User: The target is the regulatory protein RecX, from unclassified Gammaproteobacteria.

Target sequence: MLRQAALSLLAQREQSEGELLRKLGRRFPGFDSLKAEVIAQLQSDGLQSDVRLAESYVRYRSQRGQGPNKIRNELSQKGVASSLITESLNDESIDWVALARFVVEKRFGESLVSSDLEPKERARRSRFLQQRGFHYEHISAAL

Starting nanobody, numbered sequentially along the chain: EVQLVESGGGVVQPGGSLRLSCVASRINLSSSIMAWYRQTPGNQRDWLATIFSSRRPLYADSVKGRFTVSRDNAKNTVYLQMNSLRPEDTALYYCRDLLSDYWGQGTLVTVSS

Predicted structure:
């Protein structure tokens, strides 16, 4: 019953350990040691992995133009450990500066060379990238 | 009674390919979650791949990119396509129905030159 409920949740999508515990806790109050045993078995059988969830989430969200601050907050809300979030965001295949540049060009269109931007327009584009979750270092380099 | 029967094992050279089959009787696999495992002597069974009823697959890191799991619900069969085989892939391969927790008897794969 507890295992079948967990498998049903995982069949829908990847779940973090924290998400799974929370959802099972709402349906099956108590049984804390049994929940831990079920989750450990699911992990040993490869059905649940915070590492796999974090890596796929980072790639999916970054490809949709989201910056690392926003992705970190979203993964933290899913209960993923901070050290794992940091490792996933440091994926060398993700060029955050190039992504920020692409996102701002897509939003504001083909633009003048960045050295020609008026201060107010540079500030406007910087705020847009901040709202997308990019670090100041990435924004500075992209603009 | 429920039976899962694996087949397709054999001897193959490194770099070769094999396709394993897992045929079920007395259970309909179309709504089930199926998985493949392997075991070497003296070790626990290692999870390799899972395929959900939606056909969404999951893979262990050790086989990702080389192995592909699939299902044919009309034939009540799950497959494991194994490419770029290595000597360390030598093992007894099992399929498992994760909902009913039934296991097959296994099929032996030997990768050697």
């Amino acid at each position: 019953m507890l295992r079948q409920a967990a498998l049903s949740l995982l069949a829908q999508r990847e779940q973090s350990e924290g998400e799974l515990l929370r959802k099972l806790g709402r349906r099956f109050p108590g049984f804390d040691s049994l929940k831990a045993e079920v989750i450990a078995q699911l992990q040993s059988d490869g059905l649940q992995s915070d590492v796999r969830l974090a890596e796929s989430y980072v790639r999916y969200r970054s490809q949709r133009g989201q910056g690392p601050n926003k992705i970190r907050n979203e993964l933290s809300q899913k209960g993923v450990a901070s050290s794992l979030i940091t490792e996933s965001l440091n994926d060398e295949s993700i060029d955050w500066v190039a992504l920020a540049r692409f996102v701002v060009e897509k939003r504001f269109g083909e633009s003048l060379v960045s050295s020609d931007l008026e201060p107010k327009e540079r500030a406007r584009r910087s705020r847009f990238l901040q709202q997308r979750g990019f670090h100041y270092e990435h924004i500075s380099a992209a603009l | 009674e429920v039976q899962l029967v694996e087949s397709g094992g054999g001897v193959v050279q490194p770099g070769g390919s094999l396709r394993l089959s897992c045929v079920a009787s007395r259970i309909n696999l179309s709504s089930s979650i199926m998985a493949w495992y392997r075991q070497t002597p003296g070790n626990q069974r290692d999870w390799l791949a899972t395929i959900f009823s939606s056909r969404r697959p999951l893979y262990a890191d050790s086989v990702k990119g080389r192995f592909t799991v699939s299902r044919d619900n009309a034939k009540n069969t799950v497959y494991l396509q194994m490419n770029s085989l290595r000597p360390e892939d030598t093992a007894l391969y099992y399929c498992r129905d994760l909902l009913s927790d039934y296991w097959g008897q296994g099929t032996l794969v030997t990768v050697s030159s």

All structures and binding changes here come from computational prediction rather than laboratory measurement.

How is the thermodynamic favourability of binding affected by F52→G/L98→F/L99→I in the nanobody?

Advisor: It is predicted to fall sharply, with no reliable binding pose. In the parent, F52 in CDR2 rests against target L10, A11 and L47. In CDR3, L98 meets target L47, while L99 only grazes Q4 and L7. Losing the F52 ring could strip away hydrophobic contact, though the mutations are not separated.

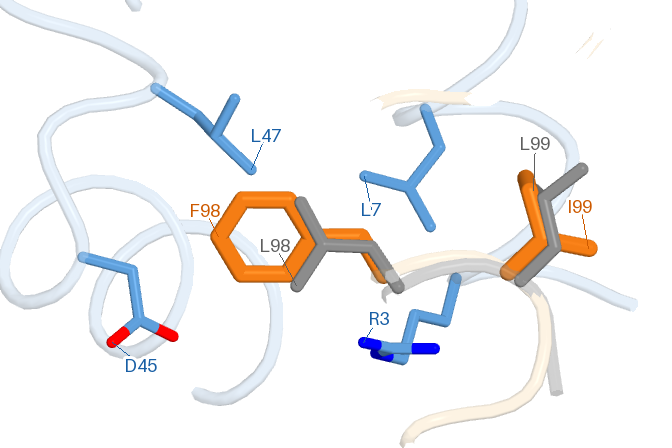
L98→F/L99→I near target R3, L7 and L47, with old side chains gray, new ones orange and target residues blue. In every panel, a dashed line is a polar contact in that particular model; the text counts only contacts that most of the models share.

User: So if I introduce L98→I/L99→H, does binding go down?

Advisor: No, it is predicted to go up, and this becomes the parent. I98 keeps the contact with target L47, adds L7, and hydrogen-bonds to R3 through its own backbone. H99 also settles against L7. The pair probably seats CDR3 more closely on the target helix.

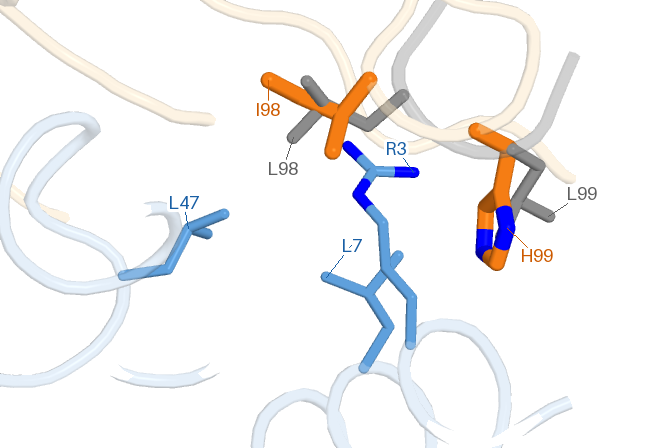
L98→I/L99→H beside target R3, L7 and L47.

User: Does F52→V/R56→S/R96→G sacrifice binding strength?

Advisor: Yes, predicted strength drops steeply, and no pose is dependable. Besides the F52 ring, this removes R56 in CDR2, which hydrogen-bonds to the target backbone at L10 and A11 and lies against R13. It also removes the salt bridge from R96 in CDR3 to target D45. Any of these losses could matter.

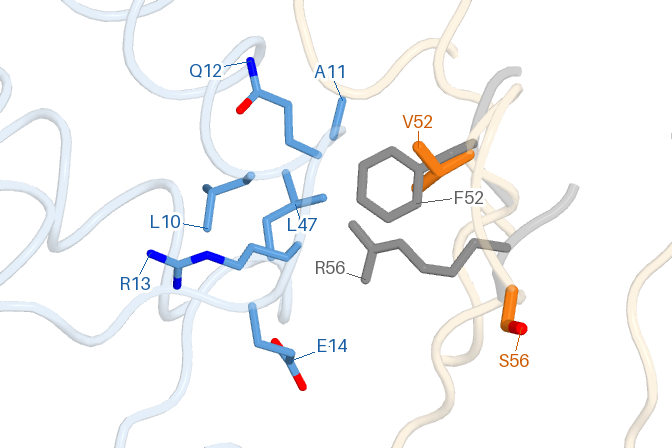
R56→S/F52→V laid onto the parent's pose, near target L10, A11 and R13.

User: What does T50→S/F52→V/R56→V do to the favourability of binding?

Advisor: It goes down in the prediction. S50 in CDR2, like threonine, only brushes target D45 and L47. V52 retains A11 but loses L10 and L47, and V56 makes no lasting contact. The nanobody's S54 and R55 pick up hydrogen bonds to the target backbone, apparently without making up the loss.

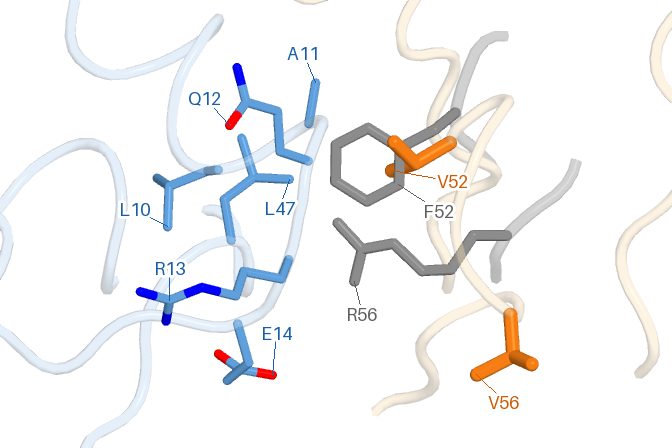
F52→V/R56→V near target L10, A11, R13 and L47.

User: If I introduce F52→Y/R56→Y/L58→S, does binding go down?

Advisor: Yes, it is expected to drop. Y52 holds only target A11, and Y56 disengages, although R55 steps in at the target's L10 backbone. S58 in CDR2 keeps leucine's contact with target R52 and adds a hydrogen bond to E14. Elsewhere, the nanobody's I33 leaves target L7 and its framework hydrogen bonds to D45 are rearranged or lost, suggesting a less snug fit.

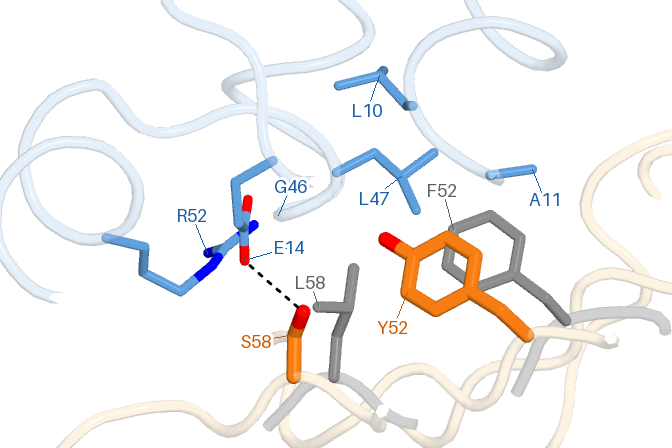
F52→Y/L58→S near target A11, E14, L47 and R52.

User: Does R55→G/R56→E/L58→A cost binding strength?

Advisor: Yes, the predicted cost is large, leaving no trustworthy pose. R55 has no stable contact in the parent, but removing both arginines may leave nothing to bond with the target backbone at L10. Glutamate could also be repelled by target E14, and alanine offers target R52 less surface.

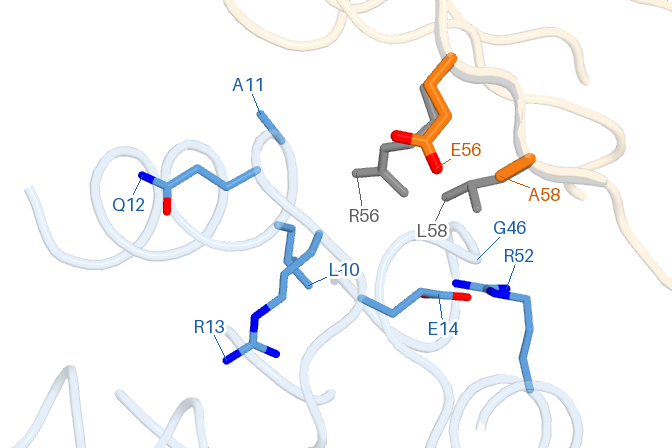
R56→E/L58→A laid onto the parent's pose, near target L10, E14 and R52.

User: How is favourability affected by R56→Y alone?

Advisor: Computed favourability falls a long way, and the pose becomes uncertain. A rigid aromatic ring probably cannot reproduce arginine's hydrogen bonds to the target backbone at L10 and A11. The earlier variant containing Y56 suffers less, so the damage seems to depend on its neighbours.

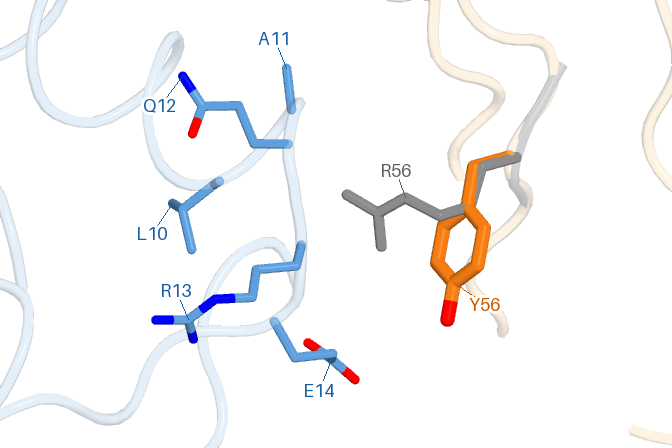
R56→Y laid onto the parent's pose, near target L10, A11 and R13.

User: So if I introduce L58→V, does binding go down?

Advisor: Yes, the prediction has it dropping. Valine still touches target R52, and the nanobody's R56 even gains a salt bridge to target E14. The shorter side chain may fit less closely, but the contacts do not explain the decline.

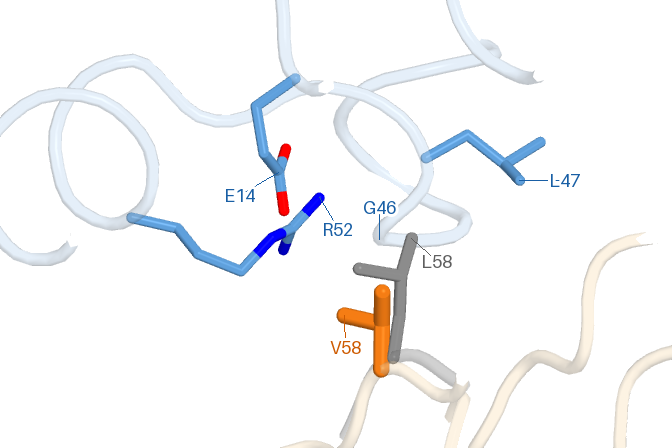
L58→V near target E14 and R52.

User: Does T50→Y/L58→R sacrifice binding strength?

Advisor: Yes, a great deal in the prediction, which finds no convincing pose. Tyrosine may be too bulky where threonine skims target D45 and L47, and R58 would put a positive charge beside target R52. Either could be responsible.

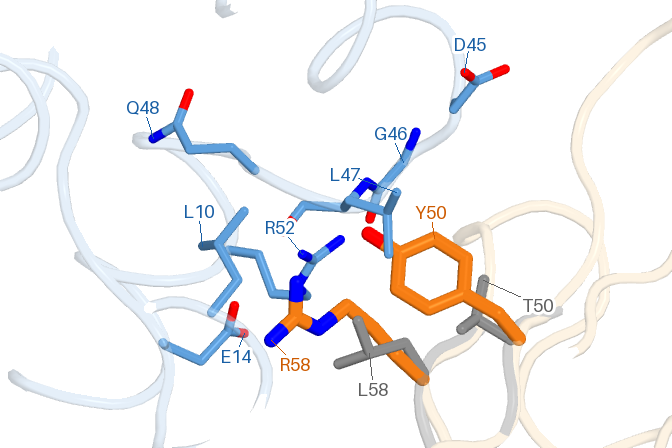
L58→R/T50→Y laid onto the parent's pose, near target D45, L47 and R52.

User: How does R56→M/L58→I affect favourability?

Advisor: It is predicted to be about the same, so the parent stays. I58 keeps the contact with target R52. M56 disengages, and the nanobody's I33 and F52 lose target L7 and L10 respectively. However, R55 takes up the hydrogen bond to the L10 backbone and lies against A11 and Q12, suggesting that it can sometimes stand in for R56.

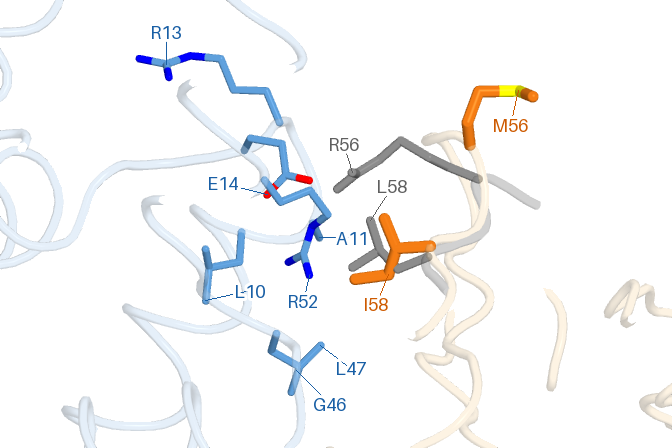
L58→I/R56→M near target L10, A11 and R52.

User: If I introduce T50→L/I98→K, does binding go down?

Advisor: Yes, predicted binding drops heavily, with no credible pose. Lysine brings a charge to where I98 meets the hydrophobic target residues L7 and L47, close to the positive R3. That is a plausible cause, but L50 could also fit poorly near target D45 and L47.

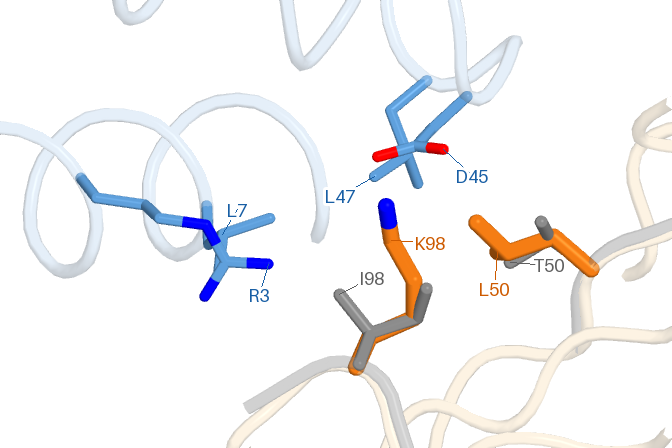
I98→K/T50→L laid onto the parent's pose, near target R3, L7 and L47.

User: Does S54→K/I98→V/H99→I sacrifice binding strength?

Advisor: No, predicted strength improves, making this the parent. V98 gives up target L47 but keeps L7 and its backbone hydrogen bond to R3. I99 trades histidine's L7 contact for its own backbone bond to R3. K54, like serine, makes no persistent contact.

In CDR2, R56 loses its bonds to the target backbone and F52 leaves target L10, while R55 bonds to the L10 backbone and lies along R13 and E14. The gain may reflect this rearrangement, and no single mutation can be credited.

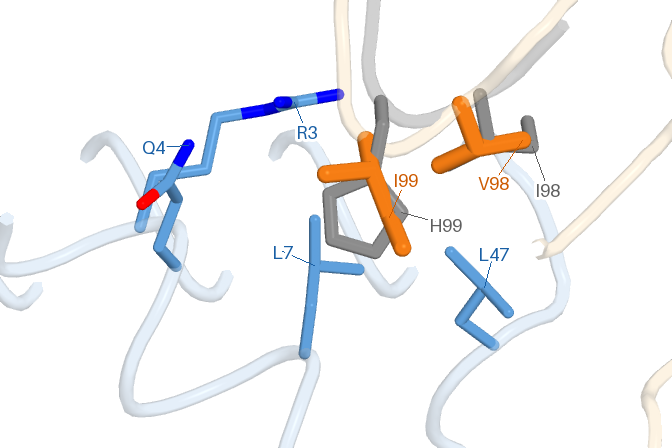
I98→V/H99→I beside target R3, L7 and L47.

User: How is favourability affected by T50→G/L58→F?

Advisor: It is computed to go down. F58 extends from target R52 onto G46 and L47, while G50 loses threonine's light contact. The nanobody's I33 shifts from target L7 to L47, and I99 swaps its bond to R3 for contact with L7. The added packing may not repay this shift or the space left at position 50.

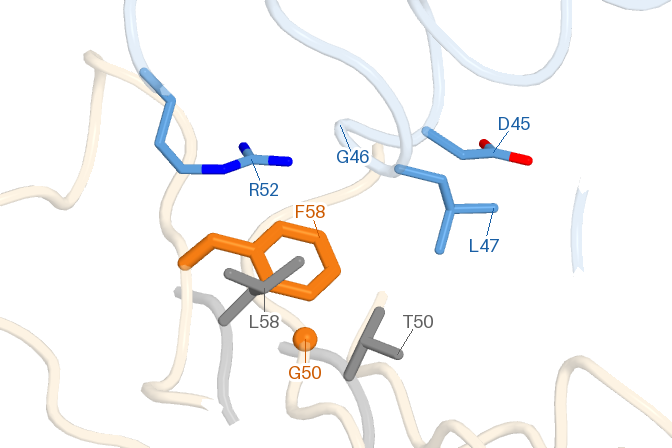
L58→F/T50→G near target G46, L47 and R52.

User: So if I introduce T50→I, does binding go down?

Advisor: No, it goes up in the prediction, and I50 is carried forward. Where threonine only skims target D45 and L47, isoleucine sits against G46 and L47. Replacing the hydroxyl with a larger nonpolar group likely covers this patch better, even though framework W47 loses its hydrogen bond to the target's D45 backbone.

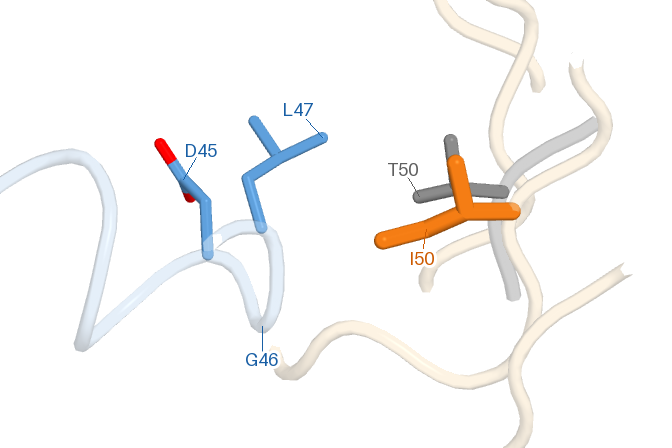
T50→I beside target D45, G46 and L47.

User: Does R55→G/I99→G sacrifice binding strength?

Advisor: Yes, the expected loss is severe, and no pose holds up. In this parent, R55 bonds to the target's L10 backbone, touches A11 and R13, and forms a salt bridge with E14. Glycine can do none of that side-chain work. G99 could in principle keep the backbone bond to target R3, but may loosen CDR3.

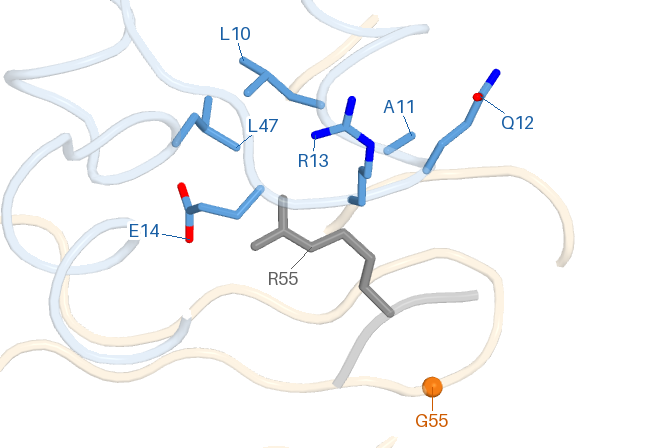
R55→G laid onto the parent's pose, near target L10, R13 and E14.

User: What happens to favourability with L58→Y/R96→G/I99→W?

Advisor: It is predicted to plunge, again without a reliable pose. G96 cannot form the salt bridge to target D45, while larger rings arrive where L58 meets target R52 and I99 bonds to R3. Both variants containing G96 fare badly, which suggests the bridge matters, though neither isolates it.

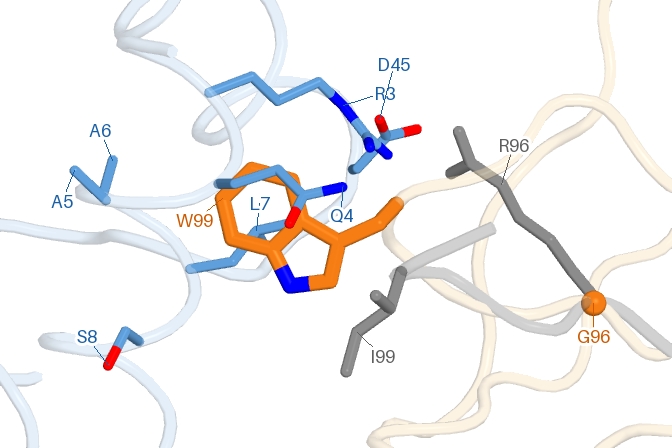
I99→W/R96→G laid onto the parent's pose, near target R3, L7 and D45.

User: If I introduce R55→G alone, does binding go down?

Advisor: Yes, predicted binding drops greatly. G55 loses arginine's hold on the target from L10 to E14. R56 returns to the target's L10 backbone and R13, and F52 regains L10, but V98 loses target L7 and I99 loses its bond to R3. R55 therefore seems to steady the wider interface in a way R56 cannot replace here.

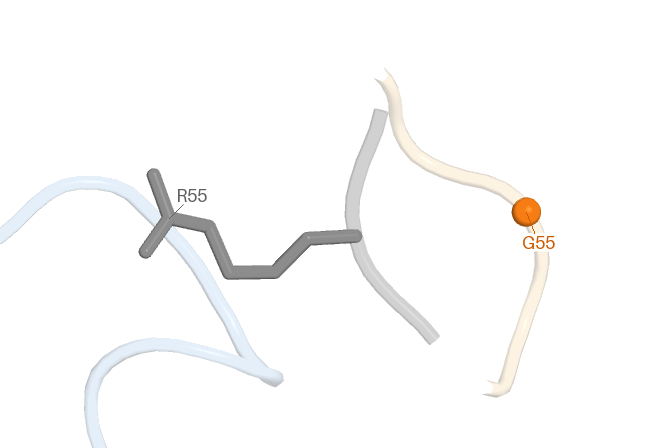
R55→G, with the parent laid onto the variant's pose and no target residue near enough to draw.

User: Which design is best overall, and what does this target want from a binder?

Advisor: The best carries T50→I/S54→K/L98→V/L99→I relative to the start. It is predicted to bind far better, with a confidently modelled interface.

Its sequence is: EVQLVESGGGVVQPGGSLRLSCVASRINLSSSIMAWYRQTPGNQRDWLAIIFSKRRPLYADSVKGRFTVSRDNAKNTVYLQMNSLRPEDTALYYCRDVISDYWGQGTLVTVSS

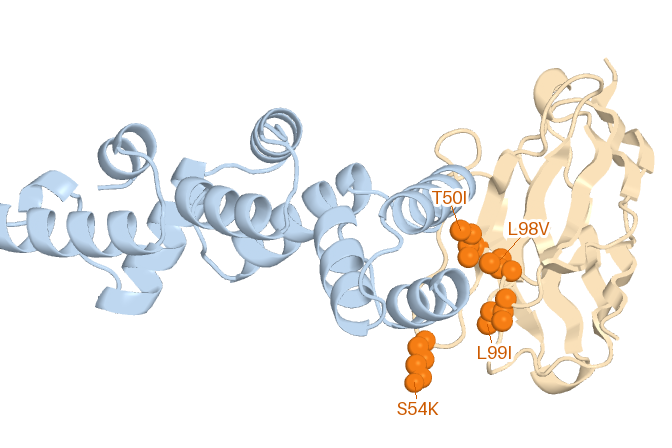
The whole final complex, with the target pale blue, the nanobody pale orange and side chains that differ from the start as orange spheres.

The predictions favor hydrophobic cover for target L7, A11, G46 and L47, supplied by the nanobody's I33, W47, I50, F52 and V98. Isoleucine at 50 is the one gain traced to a single mutation. Branched nonpolar residues suit 98 and 99, whose backbones bond to target R3, and leucine suits 58, against target R52.

They also favor an arginine reaching the target's L10 backbone, here R55, which pairs with E14 too. Target D45 is met by a hydrogen bond from framework Y37 and a salt bridge from R96. Both arginines appear to tolerate a nearby positive charge on the target.

The clearest mutations to avoid are R55→G, R56→Y and L58→V, each predicted to weaken its parent on its own. Replacing F52, removing R96, or putting a positive charge at 58 or 98 also looks unfavourable, though that evidence comes only from combined mutations.